# Fitting a minibinder to the phosphohistidine phosphatase SixA

The binder covers a loop-rich surface of SixA from Zooshikella, where prolines and methionines lie among acidic and basic side chains.

The target sequence: MKIMIMRHGEAEATALSDGQRPLTEEGINEVTQVAELVAEEYVVSKIIASPLLRAQQTASLMATGLNLPAVDTLTELAPEHKPESVLKALASEEAEVLLLVSHMPLVDQLAGWLLEGSRMSPIAFPTATVAVLHTDHLAAGVAELERVFLAPS

The starting binder, a three-helix protein of 65 residues: LLFFFLYRRLLYEAYEIFKKLYEKSGGKDKDAEEVMRAVWDYDPNNPKTFENFLKAVEKFLEKHK

A model of the two together, with the target as the first chain:
Amino acid sequence: MKIMIMRHGEAEATALSDGQRPLTEEGINEVTQVAELVAEEYVVSKIIASPLLRAQQTASLMATGLNLPAVDTLTELAPEHKPESVLKALASEEAEVLLLVSHMPLVDQLAGWLLEGSRMSPIAFPTATVAVLHTDHLAAGVAELERVFLAPS
Amino acid sequence: LLFFFLYRRLLYEAYEIFKKLYEKSGGKDKDAEEVMRAVWDYDPNNPKTFENFLKAVEKFLEKHK
């Protein structure tokens, strides 16, 4: 299976609450461009995103660019959660190519966990970055880094 | 992106400390929350995000002398 770990696009600094901070205009452009790059190389089976608005908006733009009808929500993808909680919640997931939309620090910790059993990944996660991991199991240190997509500047 | 790898350990160590302070307050320590949010928003392509983190930590420390 392939696990794609994505950080949401750039978000506004202020809103009524942190969970309601929307993407900026630049964040929308970043995500739209990354969706086009991913669509050229991959067919994504399923998108699961954090419940926070900036992650939901990112996932919706990705779904549009990847021709997916829906986005699922997973509370464990919110930024305060741990890689182990995410993997436990995904234990019955059967999608061949799964896109996860989340936040710093969790995207970095999850990638590091799957790649090396570490909470620090070997790659950086600017906004809208997608790391593509290949693995047969959702376990620590067994995945291989296949591809990284960065938003064009 | 060299700055991301140099500063990441500092950011994550600070994050764990301020997350614990925030949780002990029952979610009421807004200065600790500000530091946590600065970590969530850190972007290696935007130097202002690291400055915002440092400012949030400095503000917390000045209020908790």

Every structure and outcome here comes from computational prediction, and none from an assay. Each candidate carries substitutions in the current lead, the best design so far. Residues belong to the binder unless marked as the target's.

## The two contact helices and the adjoining loop

At the binder's tip, Leu1 rests on target Ala124, while Lys19 (first helix) and Arg37 (second helix) hydrogen-bond to the target backbone at Glu80 and Ala13. How does a candidate with threonine in place of Leu1, arginine in place of Lys19 and leucine in place of Arg37 stack up against the start?

It is predicted to fall far behind, with no reliable bound arrangement. Leucine's side chain cannot hydrogen-bond, which may contribute.

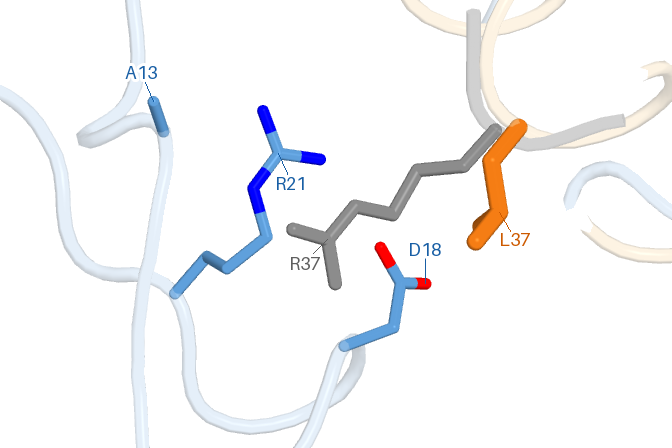
Leucine in place of Arg37 near target Ala13, Asp18 and Arg21, with the old side chain gray, the new one orange and the target's residues blue. Each close-up shows one of several predicted models, with close polar atoms joined by dashes; the description keeps to bonds found in a majority of the models.

On the first helix, Phe5 and Tyr15 lie against target Pro122 and Pro105. Do tryptophan in place of Phe5 and valine in place of Tyr15 raise affinity?

No, predicted affinity drops sharply, and the binder's placement becomes uncertain. Aromatic rings stack well on proline, so valine may be a poor substitute, though tryptophan's bulk could also matter.

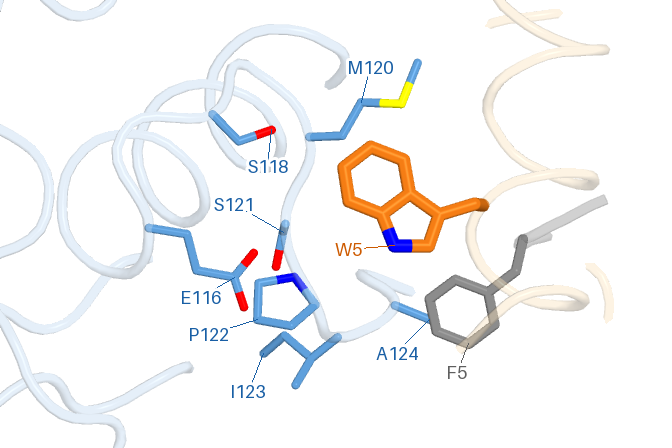
Tryptophan in place of Phe5, near target Met120, Pro122 and Ile123.

Glu33 on the second helix has no steady partner, and Asp43 in the following loop touches target Pro126. Do phenylalanine in place of Glu33 and glutamate in place of Asp43 make a better binder?

Yes, this candidate is predicted to bind better and becomes the current lead. Phe33 lies against target Asp18, while Glu43 forms a salt bridge with target Arg7 and a hydrogen bond to the backbone of target Thr127. Glutamate's extra reach probably helps, as may removing a negative charge near target Asp18.

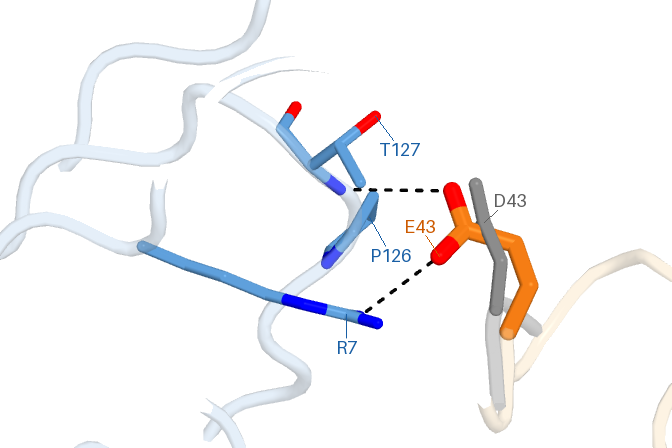
Glutamate in place of Asp43, near target Arg7, Pro126 and Thr127.

Arg8 on the first helix pairs with target Asp108, Lys19 meets target Glu80, and the loop's Pro44 nestles against target Ala124, Phe125 and Pro126. Would you expect glutamine in place of Arg8, phenylalanine in place of Lys19 and lysine in place of Pro44 to destabilise the complex?

Yes, the prediction is severe destabilisation, with no trustworthy docking. Losing a salt bridge and a loop-stiffening proline could both contribute.

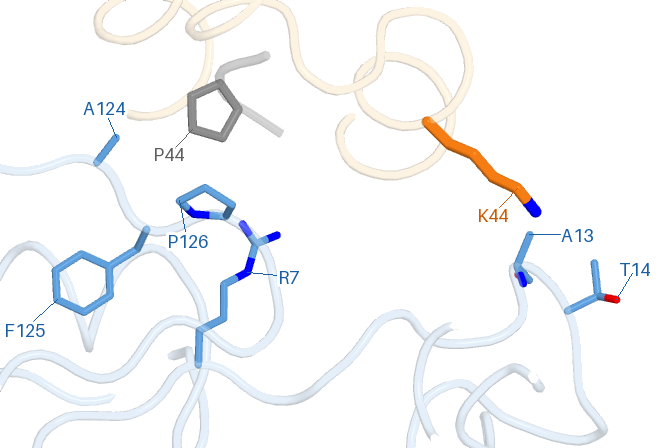
Lysine in place of Pro44, overlaid on the earlier pose near target Ala124, Phe125 and Pro126.

Phe33 touches target Asp18, and Glu43 pairs with target Arg7. Where do asparagine in place of Phe33 and glutamine in place of Glu43 leave the binder?

It lands far behind the current lead in predicted binding, without a dependable position. Glutamine keeps glutamate's length but not its charge, suggesting that charge matters, although the ring at 33 disappears too.

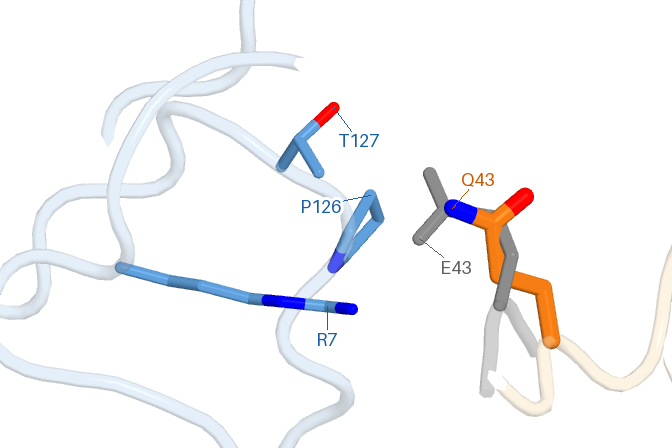
Glutamine in place of Glu43, overlaid on the earlier pose near target Arg7 and Thr127.

## Around the target's Asp108, Glu80 and Pro79

Arg8 contacts target Asp108, Met120 and Ser121, while Lys19 bonds to the backbone of target Glu80. Is affinity gained with tyrosine in place of Arg8 and leucine in place of Lys19?

No, modelled affinity falls steeply. Tyr8 rests on target Met104, and Leu19 only grazes target Glu80. The loss of arginine's salt bridge is a plausible cause.

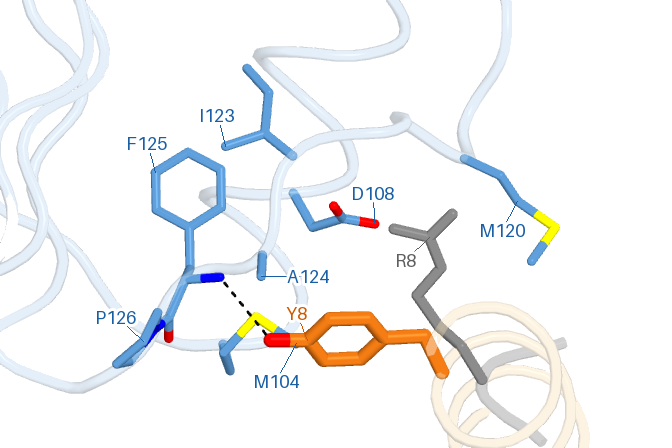
Tyrosine in place of Arg8, near target Met104, Asp108 and Met120.

Lys19 meets target Glu80, Trp40 on the second helix touches target Asp18 and Pro79, and Phe60 on the third has no steady target contact. Is the binder better with leucine in place of Lys19 and tyrosine in place of both Trp40 and Phe60?

Yes, it is predicted to be better, and all three substitutions carry forward. Tyr40 sits against target Pro79 and Pro105, keeping its backbone bond to target Arg7. Leu19 leans on target Glu80, Glu16 gains a salt bridge with target Lys82, and Tyr60 stays off the interface. The smaller ring may suit the prolines, and Leu19's presence here suggests that Tyr8 caused the previous loss.

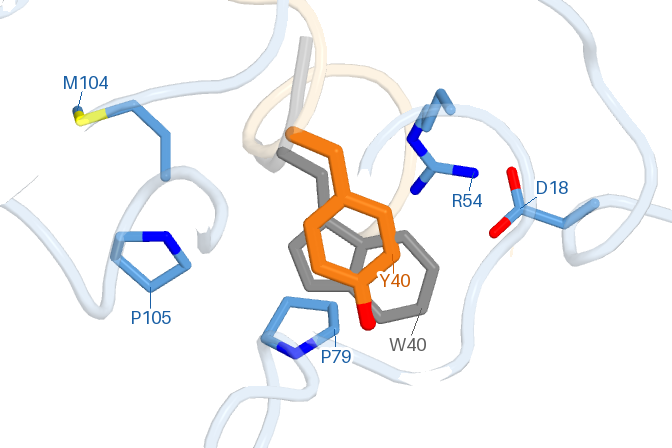
Tyrosine in place of Trp40, near target Asp18, Pro79 and Pro105.

## Facing the target's Arg7 and Arg21

Tyr40 touches those two prolines, while Asp41 and Glu43 pair with target Arg21 and Arg7. Would alanine in place of Tyr40, glutamate in place of Asp41 and tyrosine in place of Glu43 weaken the complex?

Yes, it is expected to weaken greatly, and no convincing bound structure emerges. Removing both a ring and a charge probably costs too much.

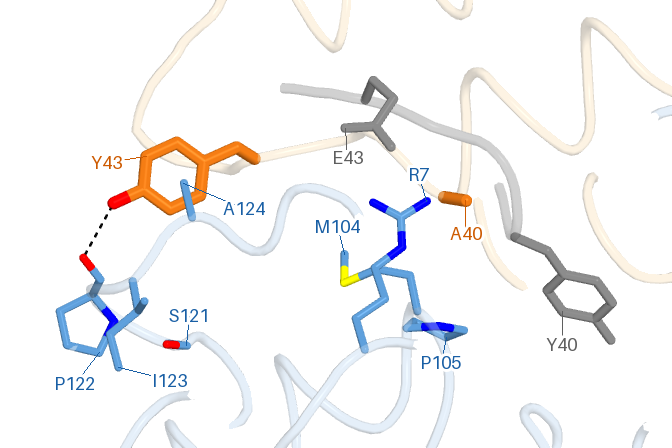
Alanine in place of Tyr40 and tyrosine in place of Glu43, shown with target Arg7, Met104 and Pro105.

On the second helix, Val39 touches target Pro105 and Asp41 pairs with target Arg21. How do asparagine in place of Val39 and glutamate in place of Asp41 compare with the current lead?

The candidate trails far behind in computed binding, its placement unresolved. Polar asparagine may suit the proline poorly, or longer glutamate may misalign the salt bridge.

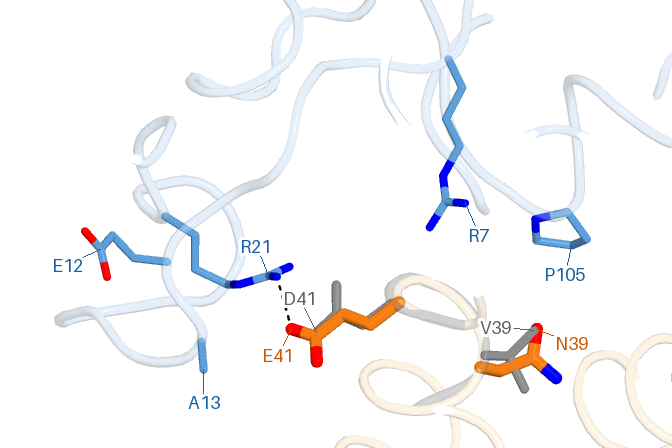
Glutamate in place of Asp41 and asparagine in place of Val39, shown with target Arg21 and Pro105.

Arg8 and Glu43 pair with target Asp108 and Arg7, and Arg37 lies against target Ala13 and Arg21. Does affinity improve with isoleucine in place of Arg8, tyrosine in place of Arg37 and histidine in place of Glu43?

No, predicted affinity is much lower, and the binder finds no settled position. Giving up both charge pairs is a likely reason.

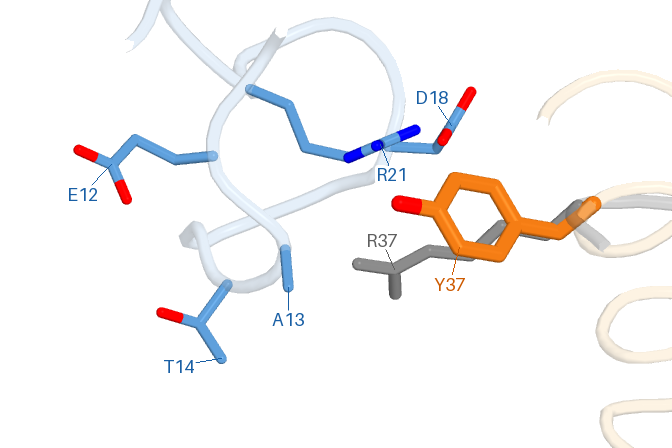
Tyrosine in place of Arg37, overlaid on the earlier pose near target Ala13, Asp18 and Arg21.

Leu19 rests on target Glu80, and Tyr40 on target Pro79 and Pro105. Do arginine in place of Leu19 and isoleucine in place of Tyr40 give a better binder?

No, the prediction is a much poorer one. Arg19 still touches target Glu80 but sits near the like-charged target Lys82, and Ile40 does not reach target Pro105. Repulsion and thinner packing may both count.

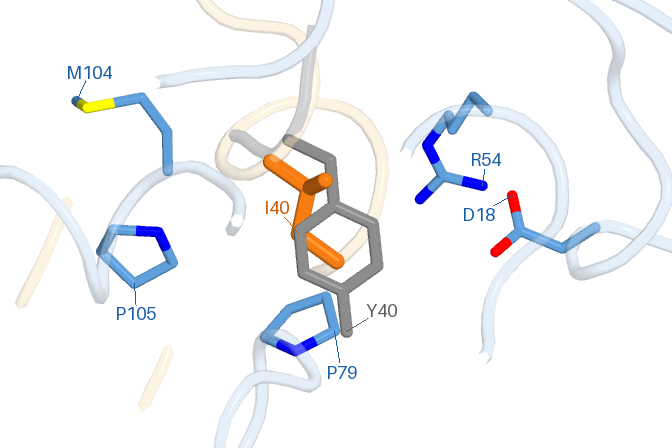
Isoleucine in place of Tyr40, near target Pro79 and Pro105.

## Along the first helix and across to the second

Phe5 touches target Pro122 and Ile123, Lys20 has no steady partner, and Arg37 bonds to the backbone of target Ala13. Would asparagine in place of Phe5, glutamate in place of Lys20 and lysine in place of Arg37 destabilise the complex?

No, the complex is predicted to be more stable, and this candidate becomes the current lead. Lys37 keeps the backbone bond, Asn5 just brushes target Met120, and Glu20 makes no lasting contact. Tyr15 gains a hydrogen bond to the backbone of target Glu80, which may help, but the substituted residues' own contacts do not explain the gain.

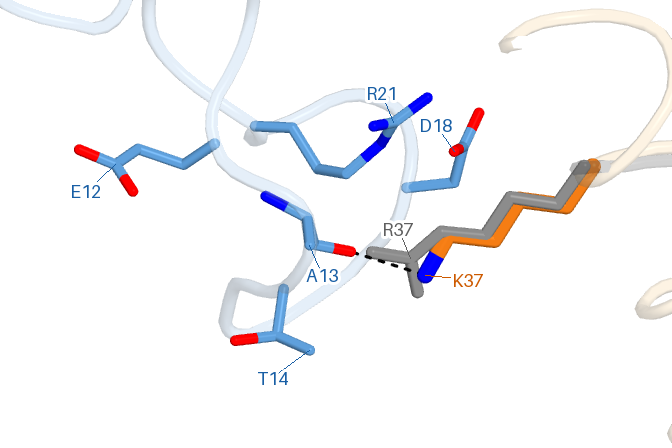
Lysine in place of Arg37, near target Ala13, Asp18 and Arg21.

Phe4 touches target Ala124. Tyr12 hydrogen-bonds to target Asp108 and lies among target Met104, Pro105, Gln109 and Met120. How do methionine in place of Phe4 and leucine in place of Tyr12 measure up?

Predicted binding is roughly level, so the current lead stays. Met4 has no steady contact, while Leu12 still touches target Pro105, Asp108 and Met120. New hydrogen bonds, from Arg8 to the backbone of target Ile123 and from Glu16 to target Gln109, may compensate.

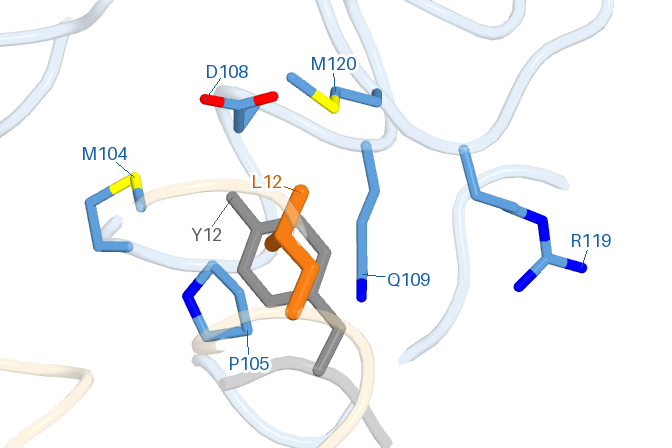
Leucine in place of Tyr12, near target Pro105, Asp108 and Met120.

Tyr12, Tyr15 and Tyr40 all touch target Pro105. Do arginine in place of Tyr12, phenylalanine in place of Tyr15 and isoleucine in place of Tyr40 increase affinity?

No, computed affinity falls heavily, leaving no credible docking. Together the substitutions probably disrupt the nonpolar cover over that proline.

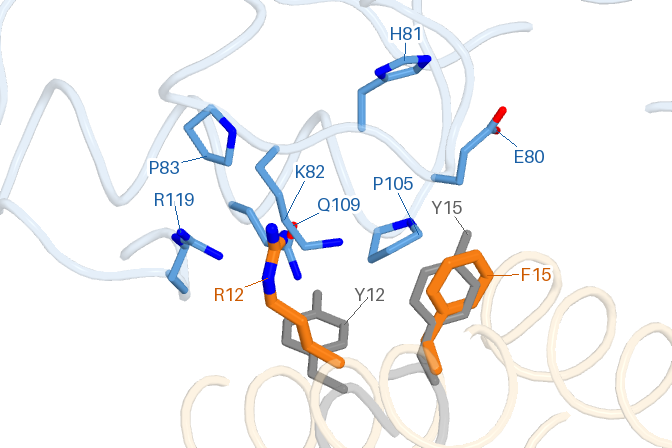
Arginine in place of Tyr12 and phenylalanine in place of Tyr15, overlaid on the earlier pose near target Glu80, Pro105 and Gln109.

Arg8 and Glu43 pair with target Asp108 and Arg7, and Pro44 touches target Ala124 and Pro126. Is the binder improved by tyrosine in place of Arg8 and tryptophan in place of both Glu43 and Pro44?

No, it is predicted to bind far more poorly and cannot be placed reliably. Rings cannot replace the salt bridges, and they may crowd the loop.

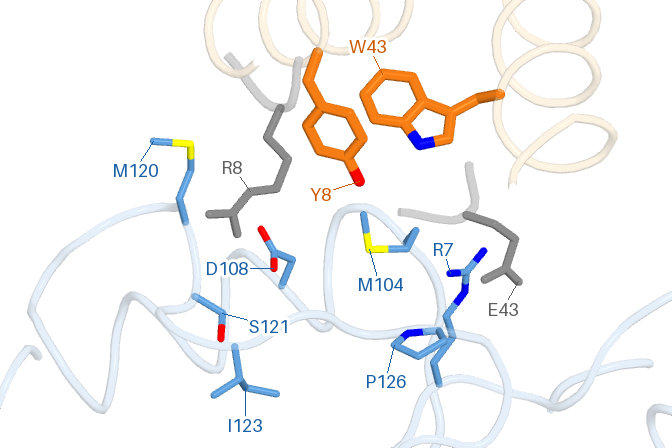
Tyrosine in place of Arg8 and tryptophan in place of Glu43, overlaid on the earlier pose near target Arg7, Asp108 and Pro126.

Phe33 touches target Asp18, Lys37 bonds to target Ala13, and the backbone of Tyr42 bonds to target Arg7. Would asparagine in place of Phe33, tyrosine in place of Lys37 and phenylalanine in place of Tyr42 loosen the complex?

Yes, its modelled stability is far lower. Asn33 loses contact, Tyr37 touches target Asp18 instead of bonding to target Ala13, and Phe42 keeps the backbone bond. Positions 33 and 37 therefore seem the likelier causes.

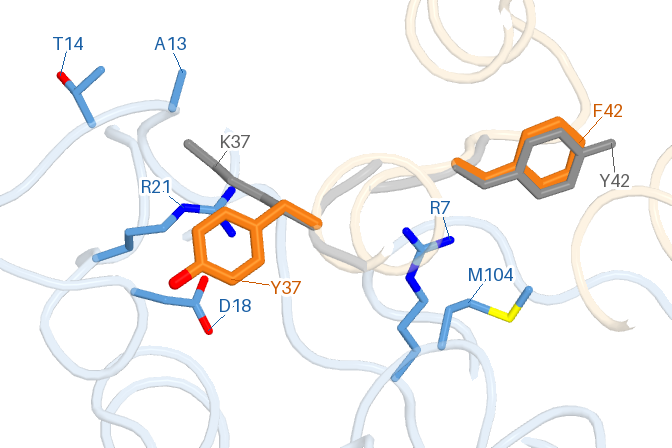
Tyrosine in place of Lys37 and phenylalanine in place of Tyr42, near target Arg7, Ala13 and Asp18.

## The whole interface

The best design carries Asn5, Leu19, Glu20, Phe33, Lys37, Tyr40, Glu43 and Tyr60. It is predicted to bind far better than the start, with a confidently modelled interface.

Its sequence: LLFFNLYRRLLYEAYEIFLELYEKSGGKDKDAFEVMKAVYDYEPNNPKTFENFLKAVEKYLEKHK

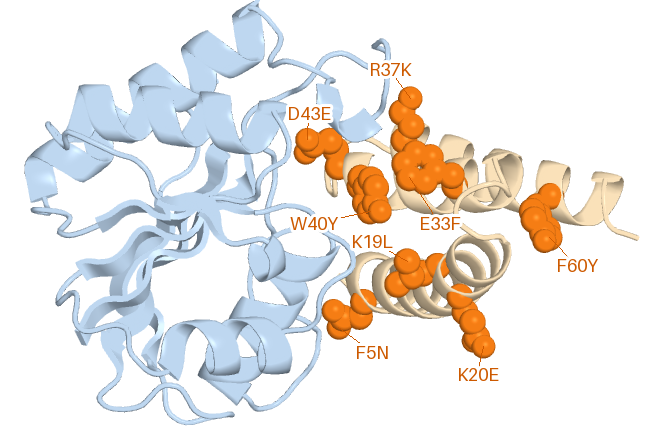
The final complex, with the target pale blue, the binder pale orange and side chains that differ from the start as orange spheres.

The predictions favor matched charges around a nonpolar centre, though substitutions were always tried in groups, so individual roles remain inferences. Arg8, Glu16, Asp41 and Glu43 pair with target Asp108, Lys82, Arg21 and Arg7, respectively. Tyr12, Tyr15, Val39 and Tyr40 cover target Pro105, with leucine apparently tolerated at 12, and the backbone at 40 and 42 holds target Arg7.

At the edges, the favored side chains are leucine at 19, phenylalanine at 33 and a long hydrogen-bond donor such as lysine at 37. The predictions argue against removing the charges at 8 or 43, replacing the ring at 40 with a smaller aliphatic group, or putting asparagine at 33 or 39.